Scientist: How does a binder grip a surface where greasy side chains lie among acidic ones, which are costly to strip of water? That is the problem posed by this site on the molecular chaperone Tir from Desulfovibrio.

The target is: MTTQELLEIIQRHNIQAEADKDGDIHFTHEDISMTLLHDDDDPNYISLGAGFEDIDEELHEACYALAAALSQTYKVGKVIVYDDDEGFALRFSVEALVSPEIFDRDLPRYLDIVTEMIADFFDTAAGEDGE

The starting minibinder, 84 residues long, is: SPHVAVKLVILEFQGMGALKKVAKDFEDVHDEIEKMYENGEITEEQRQEKLRKVLAIFQEVMKEFKENGKVDEEETLKKLLAVL

Colleague: Every structure and outcome here comes from computational prediction, with no assay behind it. Each mutant is made from the best design so far, the incumbent, and compared with it.

Scientist: In the binder's third helix, L55 just grazes target A126. True or false: L55Y is predicted to bind less tightly than the start.

Colleague: True. The mutant has no reliable pose, so contacts cannot explain the loss. Tyrosine may simply be too bulky here.

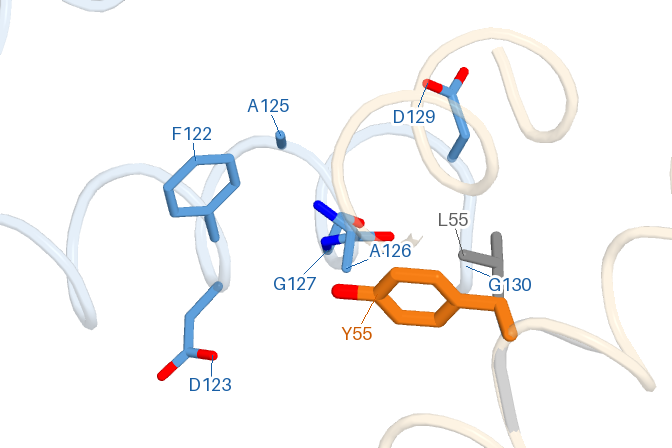
L55Y is laid onto the earlier pose, with the old side chain gray, the new one orange, and target residues including A125, A126 and G127 blue. Throughout, dashed lines are the polar contacts of just the one model drawn; the text goes by what most predictions agree on, which may be fewer bonds.

Scientist: K7, in the binder's first helix, forms salt bridges with target D56 and E58 and rests against L59. Is predicted binding stronger or weaker with K7M?

Colleague: Neither; it is about equal, so K7 stays. Methionine lies against the same residues, and that packing may make up for the lost charge pairs.

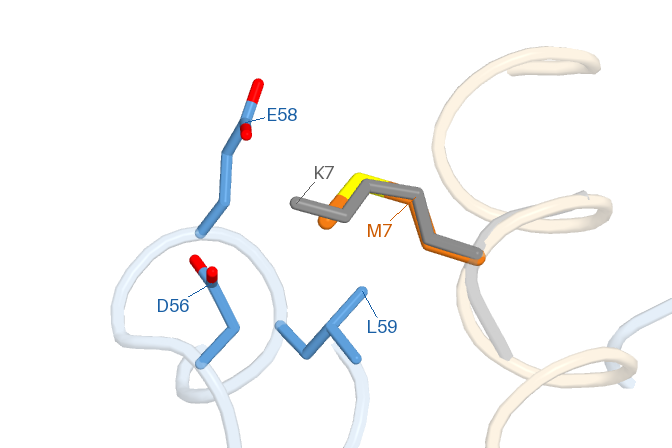
K7M is shown with target D56, E58 and L59.

Scientist: G15, further along that helix, hardly reaches target D31 and F52. Would G15I hurt the grip?

Colleague: No, binding is expected to hold steady, and the incumbent stands. Isoleucine meets target I32 and F52, but this extra hydrophobic contact brings no evident benefit.

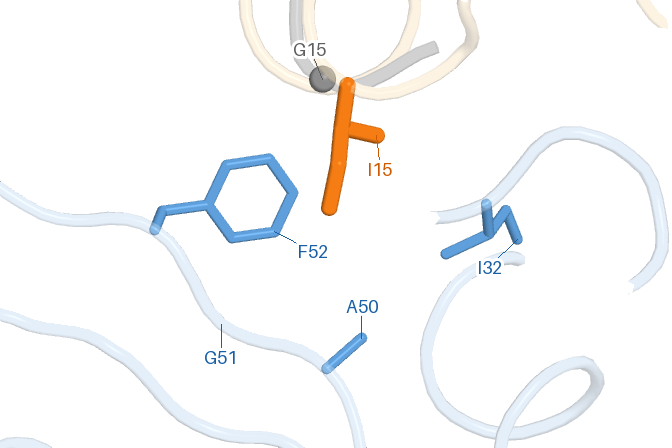
G15I is shown with target I32, A50, G51 and F52.

Scientist: Binder L8, in the first helix, sits against target L59 and A125, while M16, in a binder loop, brushes D31. Is complex formation favoured or disfavoured by L8V+M16Y?

Colleague: Strongly disfavoured, in the prediction. No dependable pose emerges, and either substitution could be responsible.

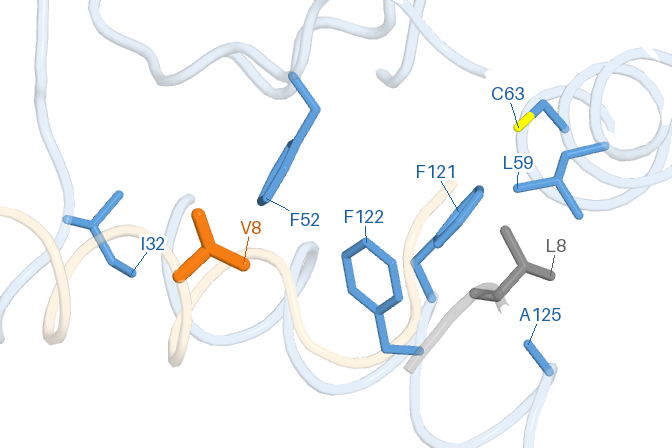
L8V is overlaid on the earlier pose near target L59, F122 and A125.

Scientist: P2R+L8V shortens that same leucine and replaces binder P2, which has no lasting target contact at the start of the helix. Does it make a better binder?

Colleague: No, a far worse one is predicted, again without a trustworthy pose. The shared L8V is the natural suspect, since valine has less reach and suits helices less well, but neither mutant isolates it.

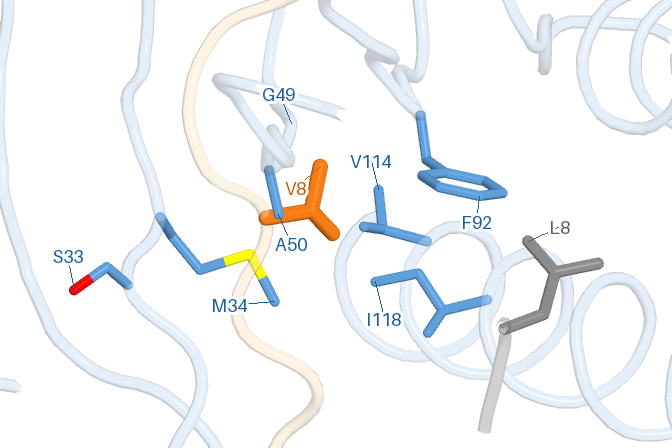
L8V is overlaid on the earlier pose, with target S33, M34, F92 and I118 among the residues drawn.

Scientist: E12, in the binder's first helix, leans on target F122. True or false: E12R should bind less tightly than the incumbent.

Colleague: False; computed binding is roughly equal, so it is not adopted. Arginine keeps the F122 contact and forms a salt bridge with target D123, and binder L8 now reaches F122 too. An exposed salt bridge may only just repay the cost of displacing water.

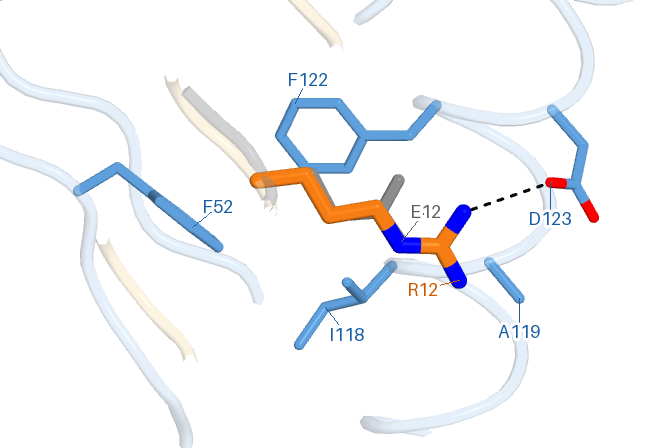
E12R is shown near target A119, F122 and D123.

Scientist: Its neighbour L11 nestles against target F52, I55 and F122. Stronger or weaker with L11Q?

Colleague: Weaker, by prediction, and the mutant's placement is uncertain. A polar amide probably makes a poor partner for those hydrophobic side chains.

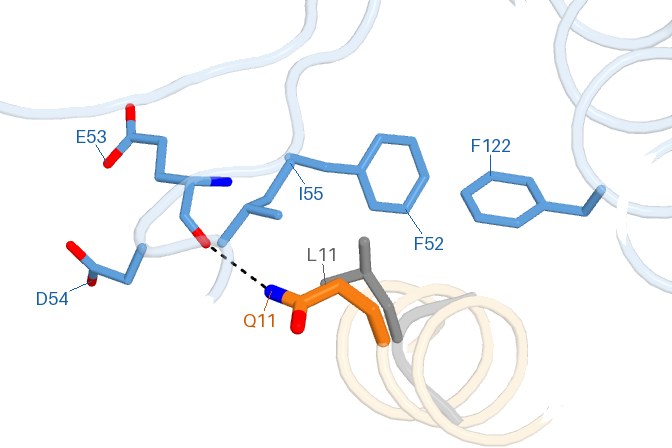
L11Q is shown near target F52, I55 and F122.

Scientist: A18, in the binder's loop, hydrogen-bonds through its backbone to target D31. Would A18S hurt the grip?

Colleague: No, it is predicted to improve it greatly, and this mutant becomes the incumbent. Serine keeps the backbone bond and adds one from its hydroxyl to D31, while binder G17 gains a backbone-to-backbone bond with the same residue. The small polar side chain seems to settle the loop around the aspartate.

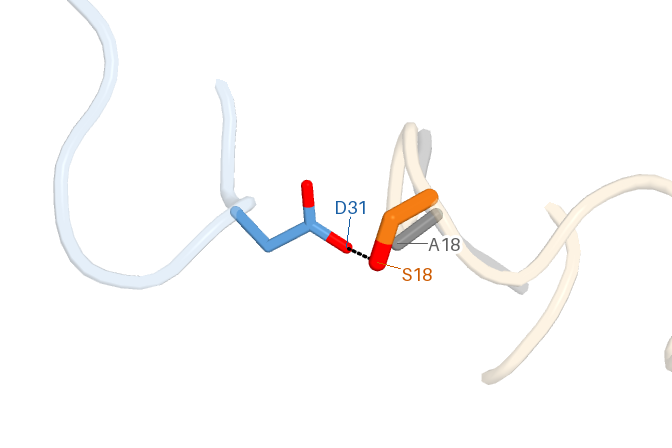
A18S is shown with target D31.

Scientist: Binder F58, in the third helix, rests on target A126. Does F58Y favour or disfavour the complex?

Colleague: It strongly favours the modelled complex, so Y58 joins S18 in the incumbent. Tyrosine rests on A126 just as phenylalanine does, leaving the gain unexplained by contacts. Its hydroxyl might better suit the acidic surroundings.

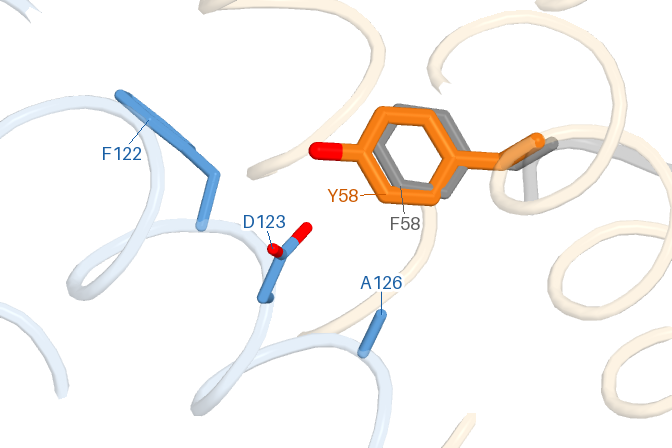
F58Y is shown with target F122, D123 and A126.

Scientist: Binder L8 now touches target L59, F122 and A125, and binder L11 touches F52 and I55. Does L8G+L11I make a better binder?

Colleague: No, it is predicted to be much worse, with no convincing pose. Glycine removes a hydrophobic side chain and may loosen the helix, while isoleucine changes the shape offered to the target. Their effects cannot be separated.

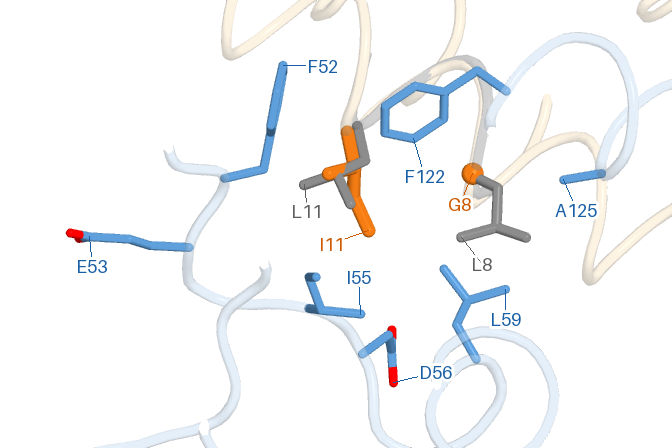
L8G+L11I is shown near target F52, I55, L59, F122 and A125.

Scientist: Binder S18 hydrogen-bonds to target D31, and F65, in the binder's third helix, lies against that aspartate. True or false: S18V+F65Y should bind less tightly.

Colleague: True, predicted binding falls. Y65 hydrogen-bonds to target D31 and the backbone of E30, but V18 merely touches D31, and binder G17 loses a backbone bond to it. The loop's lost bonds plausibly outweigh the tyrosine's new ones.

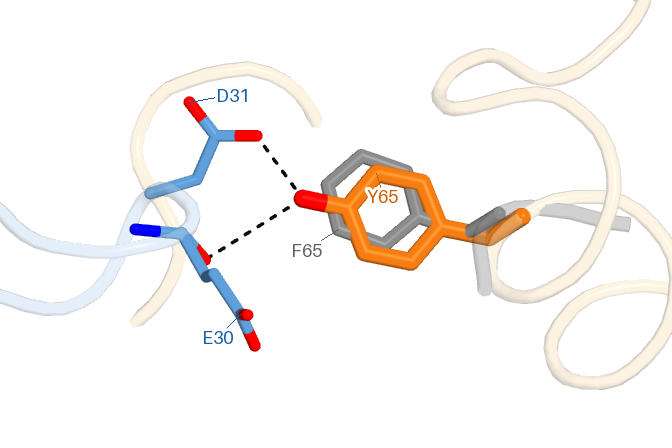
F65Y is shown with target E30 and D31.

Scientist: Binder E12 still leans on target F122, and Q59, in the binder's third helix, skims A126 and G127. Is complex formation favoured or disfavoured by E12R+Q59F?

Colleague: Favoured, as computed, and both are carried forward. R12 contacts target A119 and F122 and forms a salt bridge with D123. F59 covers D123 and A126, and binder Y58 gains a hydrogen bond to D123. Since E12R alone is neutral in the starting design, it is tempting to credit the new ring, but the background has changed and the two may cooperate.

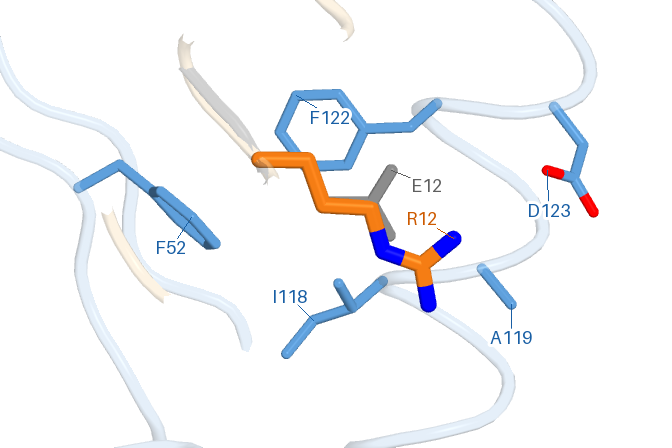
E12R is shown with target F52, I118, A119, F122 and D123.

Scientist: L19K+F59K puts lysines at binder loop residue L19, which scarcely meets target D31, and in place of that ring over D123 and A126. Would it hurt the grip?

Colleague: Yes, it is expected to weaken binding. K19 forms a salt bridge with D31, while K59 keeps only the A126 contact. Losing the ring's packing may be the cost, though either lysine could contribute. Positive charge is no guarantee, even against an acidic target.

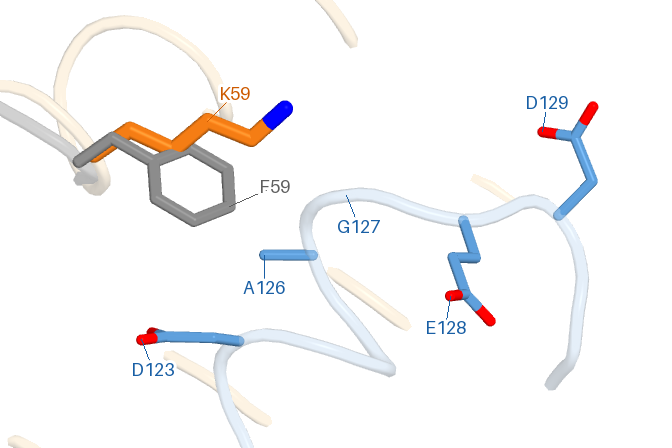
F59K is shown near target D123, A126 and D129.

Scientist: Binder G15 makes only glancing contact with target D31, I32 and F52. Does G15Y make a better binder?

Colleague: No, it is predicted to be about the same, so glycine stays. Tyrosine lies against target F52 and hydrogen-bonds to the backbone of E53. Binder A5 gains contact with target D129, but binder L11 loses F122, so gains and losses may cancel.

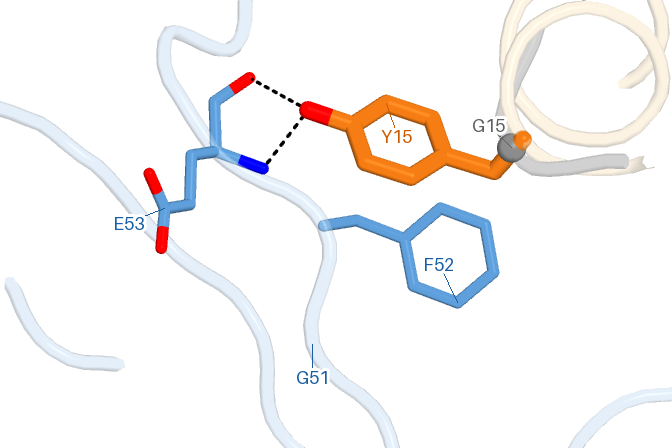
G15Y is shown with target G51, F52 and E53.

Scientist: In the incumbent, L11 sits against target F52, I55 and F122. Is the binder any better with L11D?

Colleague: No, the prediction makes it worse. Aspartate hardly reaches target F52, I55 and L59. As with glutamine, the likely trouble is a polar group where the target offers a greasy surface.

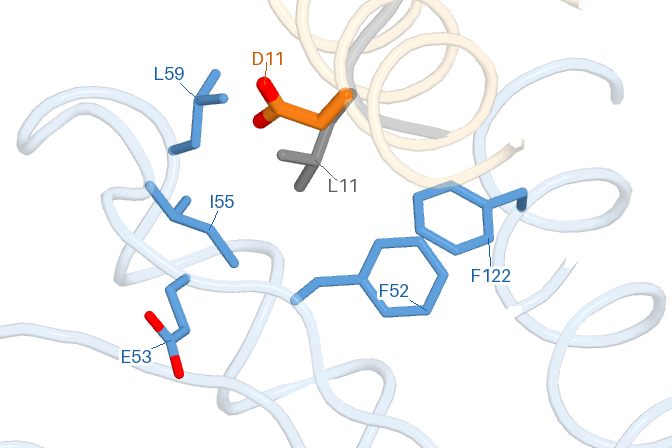
L11D is shown near target F52, I55, L59 and F122.

Scientist: V9, in the binder's first helix, only brushes target F122 and A126. True or false: V9L should bind less tightly than the incumbent.

Colleague: True, modelled binding is weaker. Yet leucine packs against both residues, and target D129 gains a backbone hydrogen bond from binder S1 and contact with binder A5. These added contacts do not explain the loss.

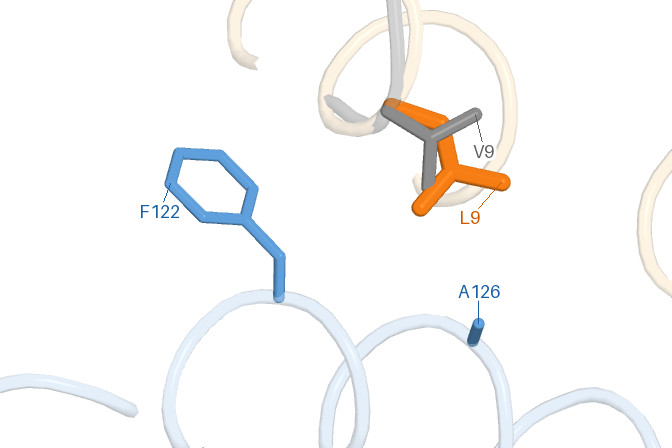
V9L is shown with target F122 and A126.

Scientist: Which design comes out best overall?

Colleague: The one carrying E12R+A18S+F58Y+Q59F, which is predicted to bind far better than the start and has a confidently modelled interface.

Its sequence is: SPHVAVKLVILRFQGMGSLKKVAKDFEDVHDEIEKMYENGEITEEQRQEKLRKVLAIYFEVMKEFKENGKVDEEETLKKLLAVL

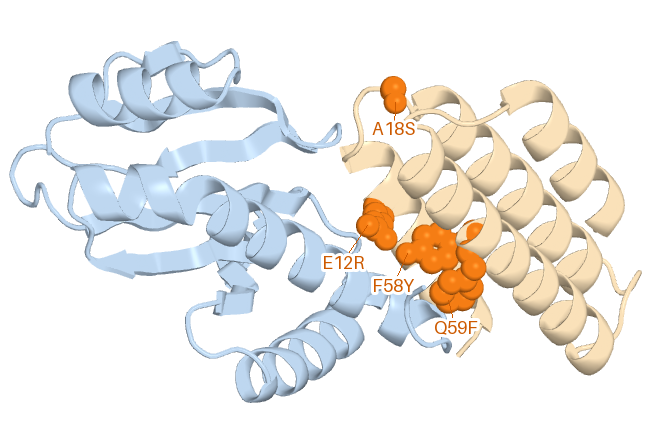
The whole final complex shows the target in pale blue and the binder in pale orange, with side chains that differ from the start as orange spheres.

Scientist: So what does this target want from a binder?

Colleague: The predictions favour leucines at binder positions 8 and 11, facing the hydrophobic patch of target F52, I55, L59, F122 and A125. In the binder's loop, they favour a small hydrogen-bond donor, S18, working with the G17 backbone to hold target D31. On the third helix, they favour aromatic Y58 and F59 over target D123 and A126, with R12 reaching D123 from the first helix. S18 and Y58 each help as single substitutions, whereas the gain from R12 and F59 is seen only as a pair.

Binder position 7 accepts lysine or methionine, and position 15 takes larger side chains without benefit. The predictions argue against polar residues at 11 and extra bulk at 9 or 55. Less certainly, because the evidence comes from paired substitutions, they also argue against shrinking L8, giving up the hydroxyl of S18, or placing lysines at 19 and 59.